# Editing an antibody Fv against a bacterial DUF1572 domain-containing protein

Target sequence: MGEAQELGKVMLEESIQAFRSMKALGDRTLAQLEDVPFGEALDPESNSMEVLIRHMHGNMVSRWTDFLTTDGEKPDRDRDGEFEGAGAGREELLALWEAGWAVVFGTLESLQPADLLRTVTIRGEAHTVVKAIQRQVSHYGYHVGQMVFLGKHLRSESWQTLSIARGQSRAFRPGT

Starting Fv, numbered sequentially along each chain: VH: QVQLQESGPGLVKPSETLSLTCTVSGFKIRYFLYHWVRQAPGKGLEWLGVILPNVYRNYNTPFTSRLTISVDTSKNQFSLKLSSVTAADTAVYYCARKDFFGQSHWGQGTLVTVSS VL: EIVLTQSPDFQSVTPKEKVTITCRASQSYNFEVHWYQQKPDQSPKLLIKHEFFLSSGIPSRFSGSGSGTDFTLTINSLEAEDAATYYCQQGFDPAPTFGQGTKLEIK

All structures and outcomes here are computed predictions, not measurements.

## Step 1: heavy F100L, light F92Y, light D93S

Heavy F100 nestles among target D27, L30, A31, L94, W97 and E98. Light F92 and D93 contact target R20. What happens with leucine, tyrosine and serine, respectively?

Prediction: The score holds about level, and the starting design stays. Heavy L100 keeps only target L30, L94 and E98, while light Y92 adds a hydrogen bond to target E109. Gains may offset losses.

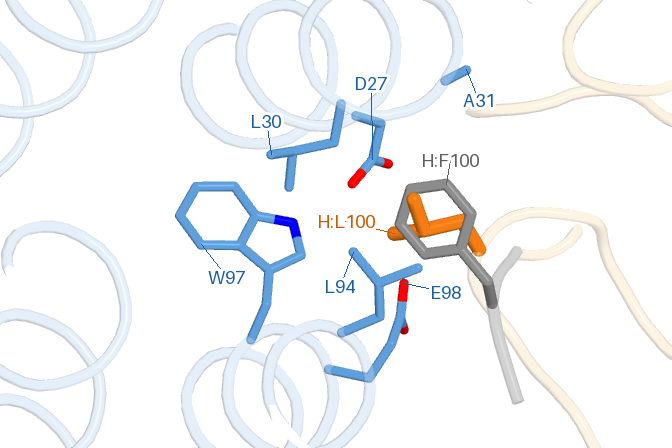
Heavy F100L, old side chain gray and new orange, with target residues including L30, L94 and W97 in blue. The close-ups each come from a single predicted structure, whose polar contacts are dashed; the text goes by what most predictions agree on, which may be fewer bonds.

## Step 2: heavy F100L, light F52D, light D93S

Light F52 rests against target Q160. What if aspartate replaces it, alongside the same heavy F100L and light D93S?

Prediction: The variant greatly underperforms in silico and is dropped. It has no reliable modelled pose, so contacts cannot explain the loss.

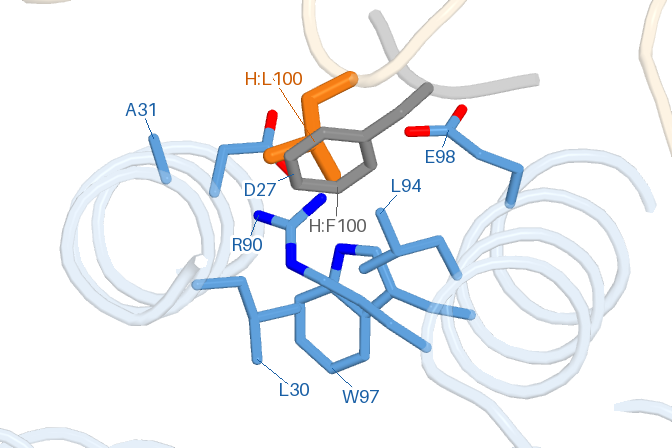
Heavy F100L with target L30, R90 and L94.

## Step 3: heavy F100K

Can lysine stand in for the ring lying against target L30, L94 and W97?

Prediction: The effect is strongly negative, and phenylalanine stays. The binder cannot be placed with confidence, but a charge probably suits this largely nonpolar patch poorly.

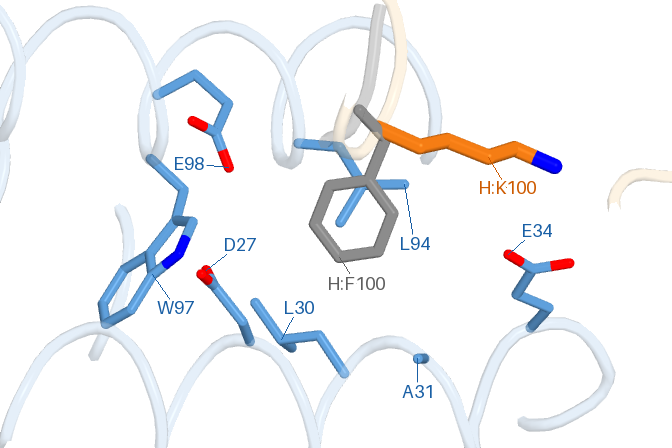
Heavy F100K with target D27, L30 and W97.

## Step 4: light D93S

Light D93 makes a backbone hydrogen bond with target R20 and lies near target E98. What does serine do on its own?

Prediction: This is a better predicted binder and becomes the best design so far. Light S93 settles against target A102. Relief of repulsion from target E98 likely helps, even though light N30 loses its hydrogen bond to target S21.

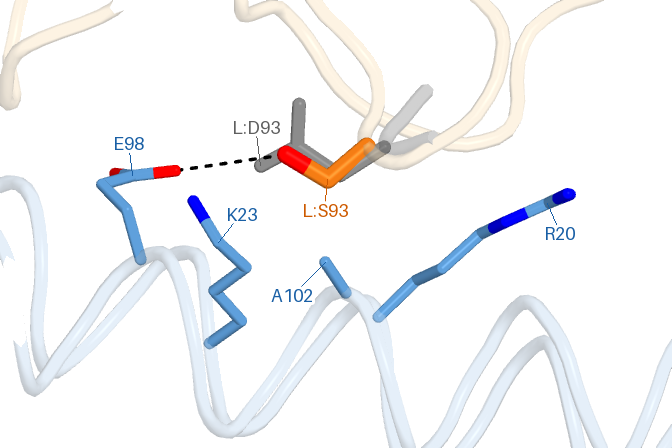
Light D93S with target R20, E98 and A102.

## Step 5: light F92W

In CDR-L3, light F92 now touches target R20, F105 and E109. How does a larger ring fare?

Prediction: The two designs roughly tie, so the edit is not kept. Tryptophan meets target Q17 and R20, and light N30 regains target S21, but light P94 loses target F105 and G106. This looks like an even trade.

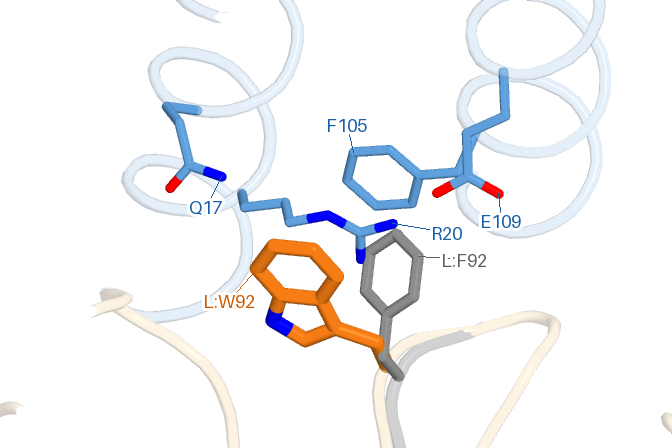
Light F92W with target Q17, R20 and F105.

## Step 6: heavy R97A

At the base of CDR-H3, heavy R97 forms a salt bridge with target E91. What follows from trimming it to alanine?

Prediction: The variant is far inferior by the score, and arginine stays. No dependable pose emerges. Losing the charge pair is a plausible cause, though arginine may also support the loop's shape.

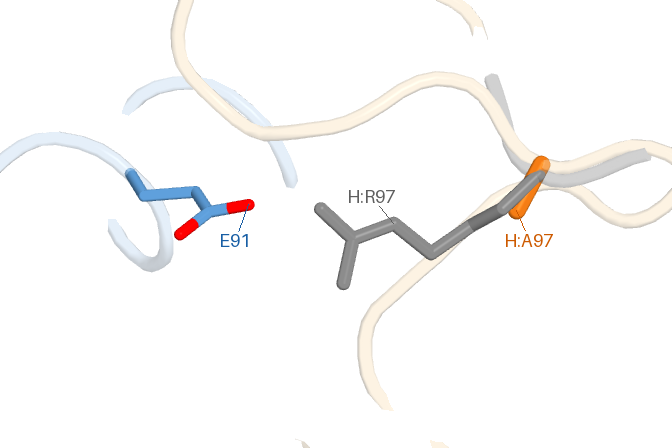
Heavy R97A, laid onto the earlier design's pose, with target E91.

## Step 7: light E32Q

Light E32 pairs with target K23 but also sits near the acidic target D27 and E98. What if glutamine removes its charge?

Prediction: The effect is roughly neutral, and glutamate stays. Glutamine only grazes target D27. Reduced repulsion may balance the lost salt bridge.

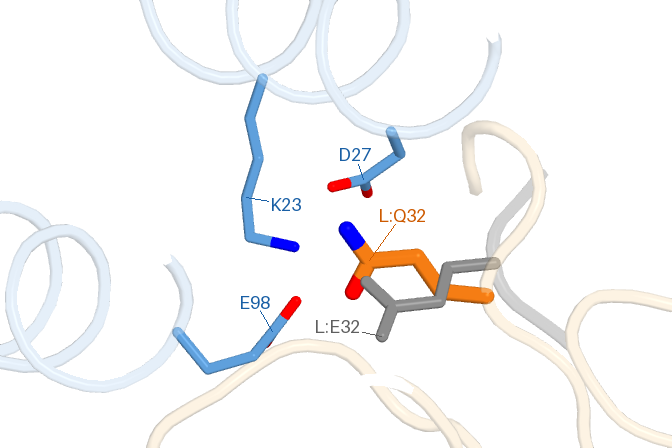
Light E32Q with target K23, D27 and E98.

## Step 8: heavy F101L, light F92S, light P94S

Heavy F101 brushes target A31. Light F92 touches target R20, F105 and E109, and light P94 lies on target F105 and G106. What do a leucine and two serines bring?

Prediction: The variant outperforms by a wide margin in silico and becomes the best design so far. Heavy L101 contacts target D27 and makes a backbone hydrogen bond with target E98. Light S92 makes one with target R20, while light S94 bonds to target E109 through backbone and side chain.

Smaller or more flexible residues may let the loops reach these polar partners, though no single edit can take the credit.

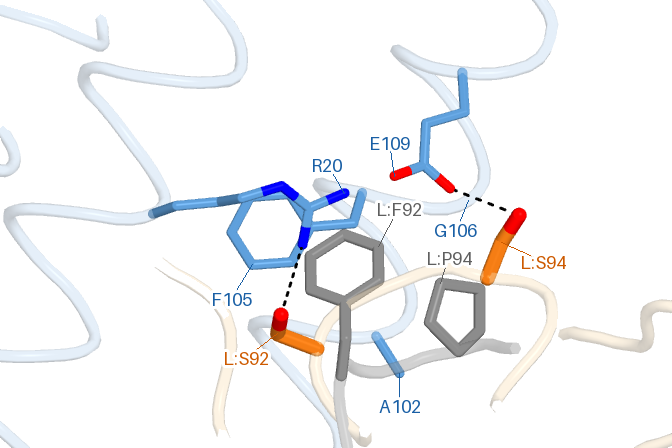
Light P94S and F92S with target R20, F105 and E109.

## Step 9: heavy F100L, light N30Y, light S93G

Heavy F100 covers target D27, L30, A31, L94 and W97. Light N30 touches target R20 and hydrogen-bonds to target S21, while light S93 skims target R20 and E109. How do leucine, tyrosine and glycine compare?

Prediction: They give a much poorer predicted binder and are discarded. Leucine loses target D27 and W97, tyrosine loses the bond to target S21, and glycine makes no lasting contact. Any of these changes could contribute.

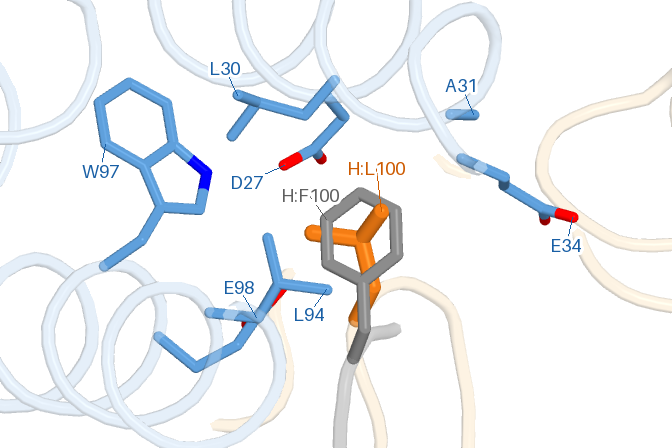
Heavy F100L with target D27, A31 and W97.

## Step 10: heavy L52N, heavy K98L, light Y29D

Heavy L52 sits on target A99, heavy K98 forms a salt bridge with target E98, and light Y29 just reaches target Q17 and R20. What happens with asparagine, leucine and aspartate?

Prediction: The effect is sharply negative, and none is kept. Lost packing and charge pairing may matter, but there is no trustworthy pose to show it.

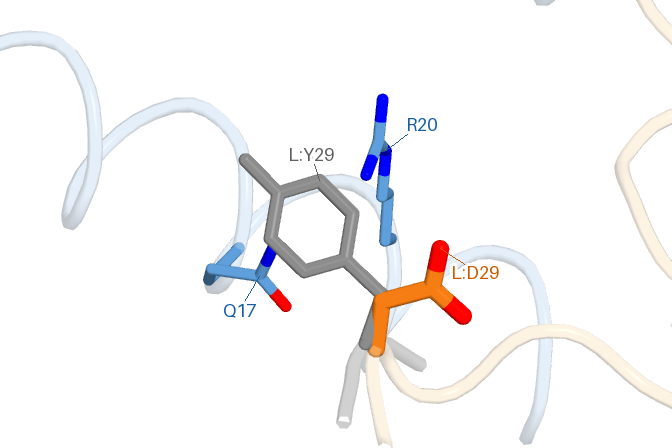
Light Y29D with target Q17 and R20.

## Step 11: heavy N54G, heavy F100L, light F52T

Neither heavy N54 nor light F52 now touches the target consistently. What if they become glycine and threonine while leucine replaces heavy F100 beside target L30 and W97?

Prediction: The variant underperforms badly in silico and is set aside. Heavy L100 holds only target L94, and heavy L101 loses its bond to target E98. The other edited positions remain out of contact, which points toward heavy F100L without isolating it.

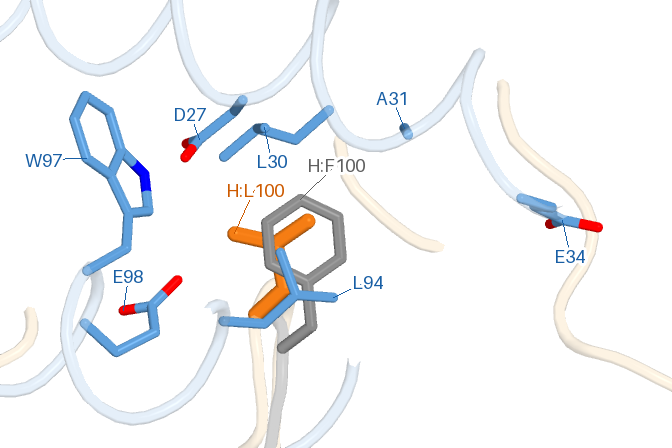
Heavy F100L with target L30, L94 and E98.

## Step 12: heavy F100L, light N30L, light E32S

Light N30 bonds to target S21, and light E32 pairs with target K23. How do leucine and serine there combine with heavy F100L?

Prediction: The combination is far inferior by the score and is dropped. Both polar links vanish, heavy L100 misses target A31 and W97, and heavy L101 loses its backbone bond. A salt bridge gained between light E51 and target R28 apparently cannot compensate.

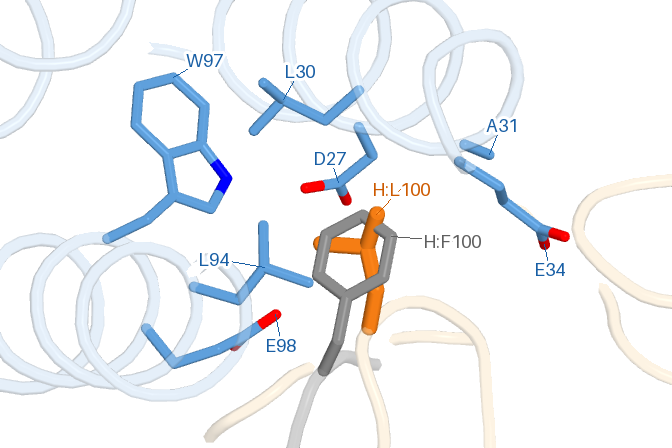
Heavy F100L with target A31, L94 and W97.

## Step 13: light F53M

In CDR-L2, light F53 leans on target R28 and A31. What does a flexible methionine do here?

Prediction: The score is essentially unchanged, so phenylalanine stays. Methionine keeps target A31, and packing shifts elsewhere, suggesting that this position does not require a ring.

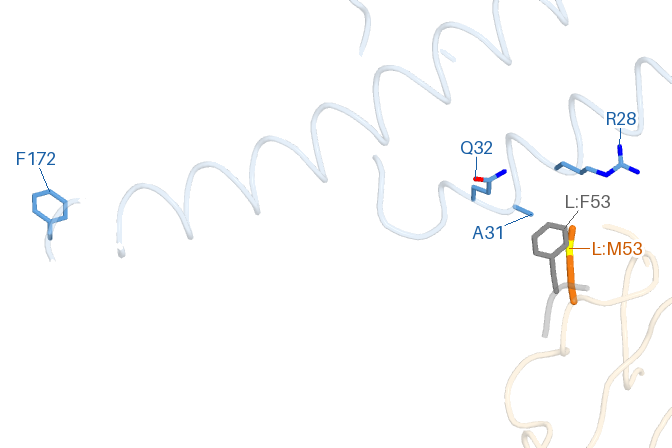
Light F53M with target R28, A31 and Q32.

## Step 14: heavy Y56F

In CDR-H2, heavy Y56 lies against target G106. Does removing its hydroxyl matter?

Prediction: The variant performs comparably in silico, and tyrosine stays. The ring now meets target A102 and V103, so the hydroxyl seems dispensable.

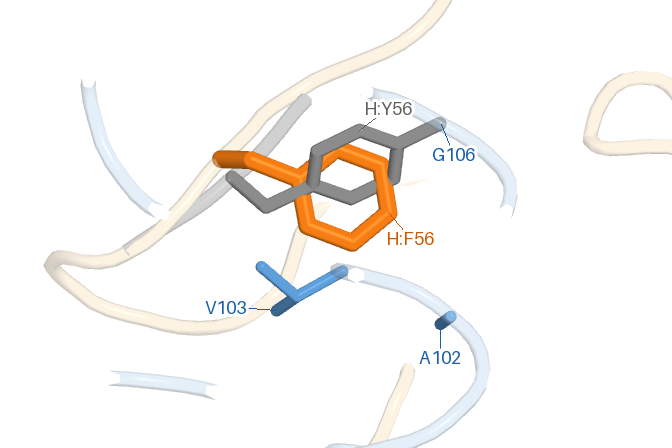
Heavy Y56F with target A102, V103 and G106.

## Step 15: heavy F100N

What if a small, polar asparagine replaces the ring spanning target D27, L30, A31, L94 and W97?

Prediction: This is a far poorer predicted binder and is not kept. Only the contact with target L94 survives, and heavy L101 loses its bond to target E98. The ring probably both fills the patch and positions its neighbor.

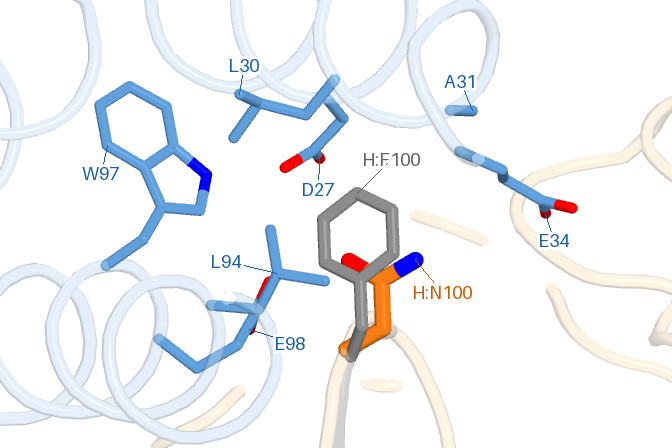
Heavy F100N with target L30, L94 and W97.

## Step 16: heavy K98L, light E32S, light F52D

Heavy K98 pairs with target E98 and light E32 with target K23, while light F52 has no stable partner. What comes of leucine, serine and aspartate?

Prediction: The effect is negative, and the best design so far stands. Light D52 pairs with target R28, but both earlier salt bridges disappear. Heavy L101 moves onto the nonpolar patch as heavy F100 loses target D27 and L30. The losses seem to outweigh the gains.

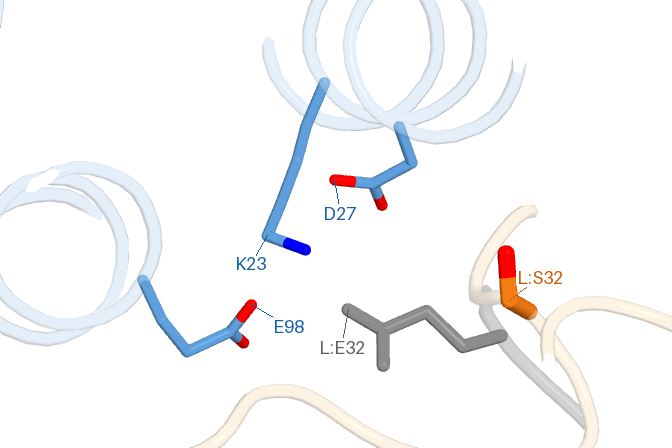
Light E32S with target K23, D27 and E98.

## The final design: heavy F101L, light F92S, D93S and P94S

The overall best combines steps 4 and 8. It is a far better predicted binder than the start, with a confidently modelled interface.

Final sequence: VH: QVQLQESGPGLVKPSETLSLTCTVSGFKIRYFLYHWVRQAPGKGLEWLGVILPNVYRNYNTPFTSRLTISVDTSKNQFSLKLSSVTAADTAVYYCARKDFLGQSHWGQGTLVTVSS VL: EIVLTQSPDFQSVTPKEKVTITCRASQSYNFEVHWYQQKPDQSPKLLIKHEFFLSSGIPSRFSGSGSGTDFTLTINSLEAEDAATYYCQQGSSSAPTFGQGTKLEIK

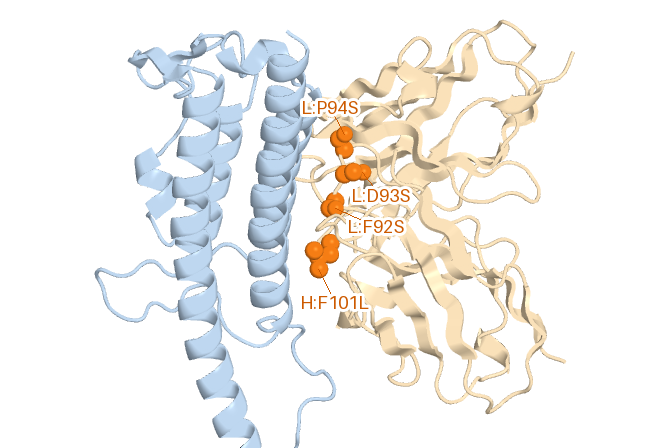
The final complex, target pale blue and binder pale orange, with side chains changed from the start as orange spheres.

## What this target wants

The predictions favor phenylalanine at heavy 100, against target L30, A31, L94 and W97. They also favor positive charges nearby: heavy R97 facing target E91 and, less certainly because it is never edited alone, heavy K98 facing target E98.

In CDR-L3 they favor small polar residues, with serine preferred to aspartate at light 93. Serines at light 92 and 94, bonding to target R20 and E109, are favored as a set with leucine at heavy 101. Light 32, light 53 and heavy 56 tolerate conservative edits.

The predictions argue against lysine or asparagine at heavy 100, alanine at heavy 97, and combinations that strip out salt bridges or the bond between light N30 and target S21. Leucine at heavy 100 is also suspect: tried only alongside other edits, it never does better than a tie.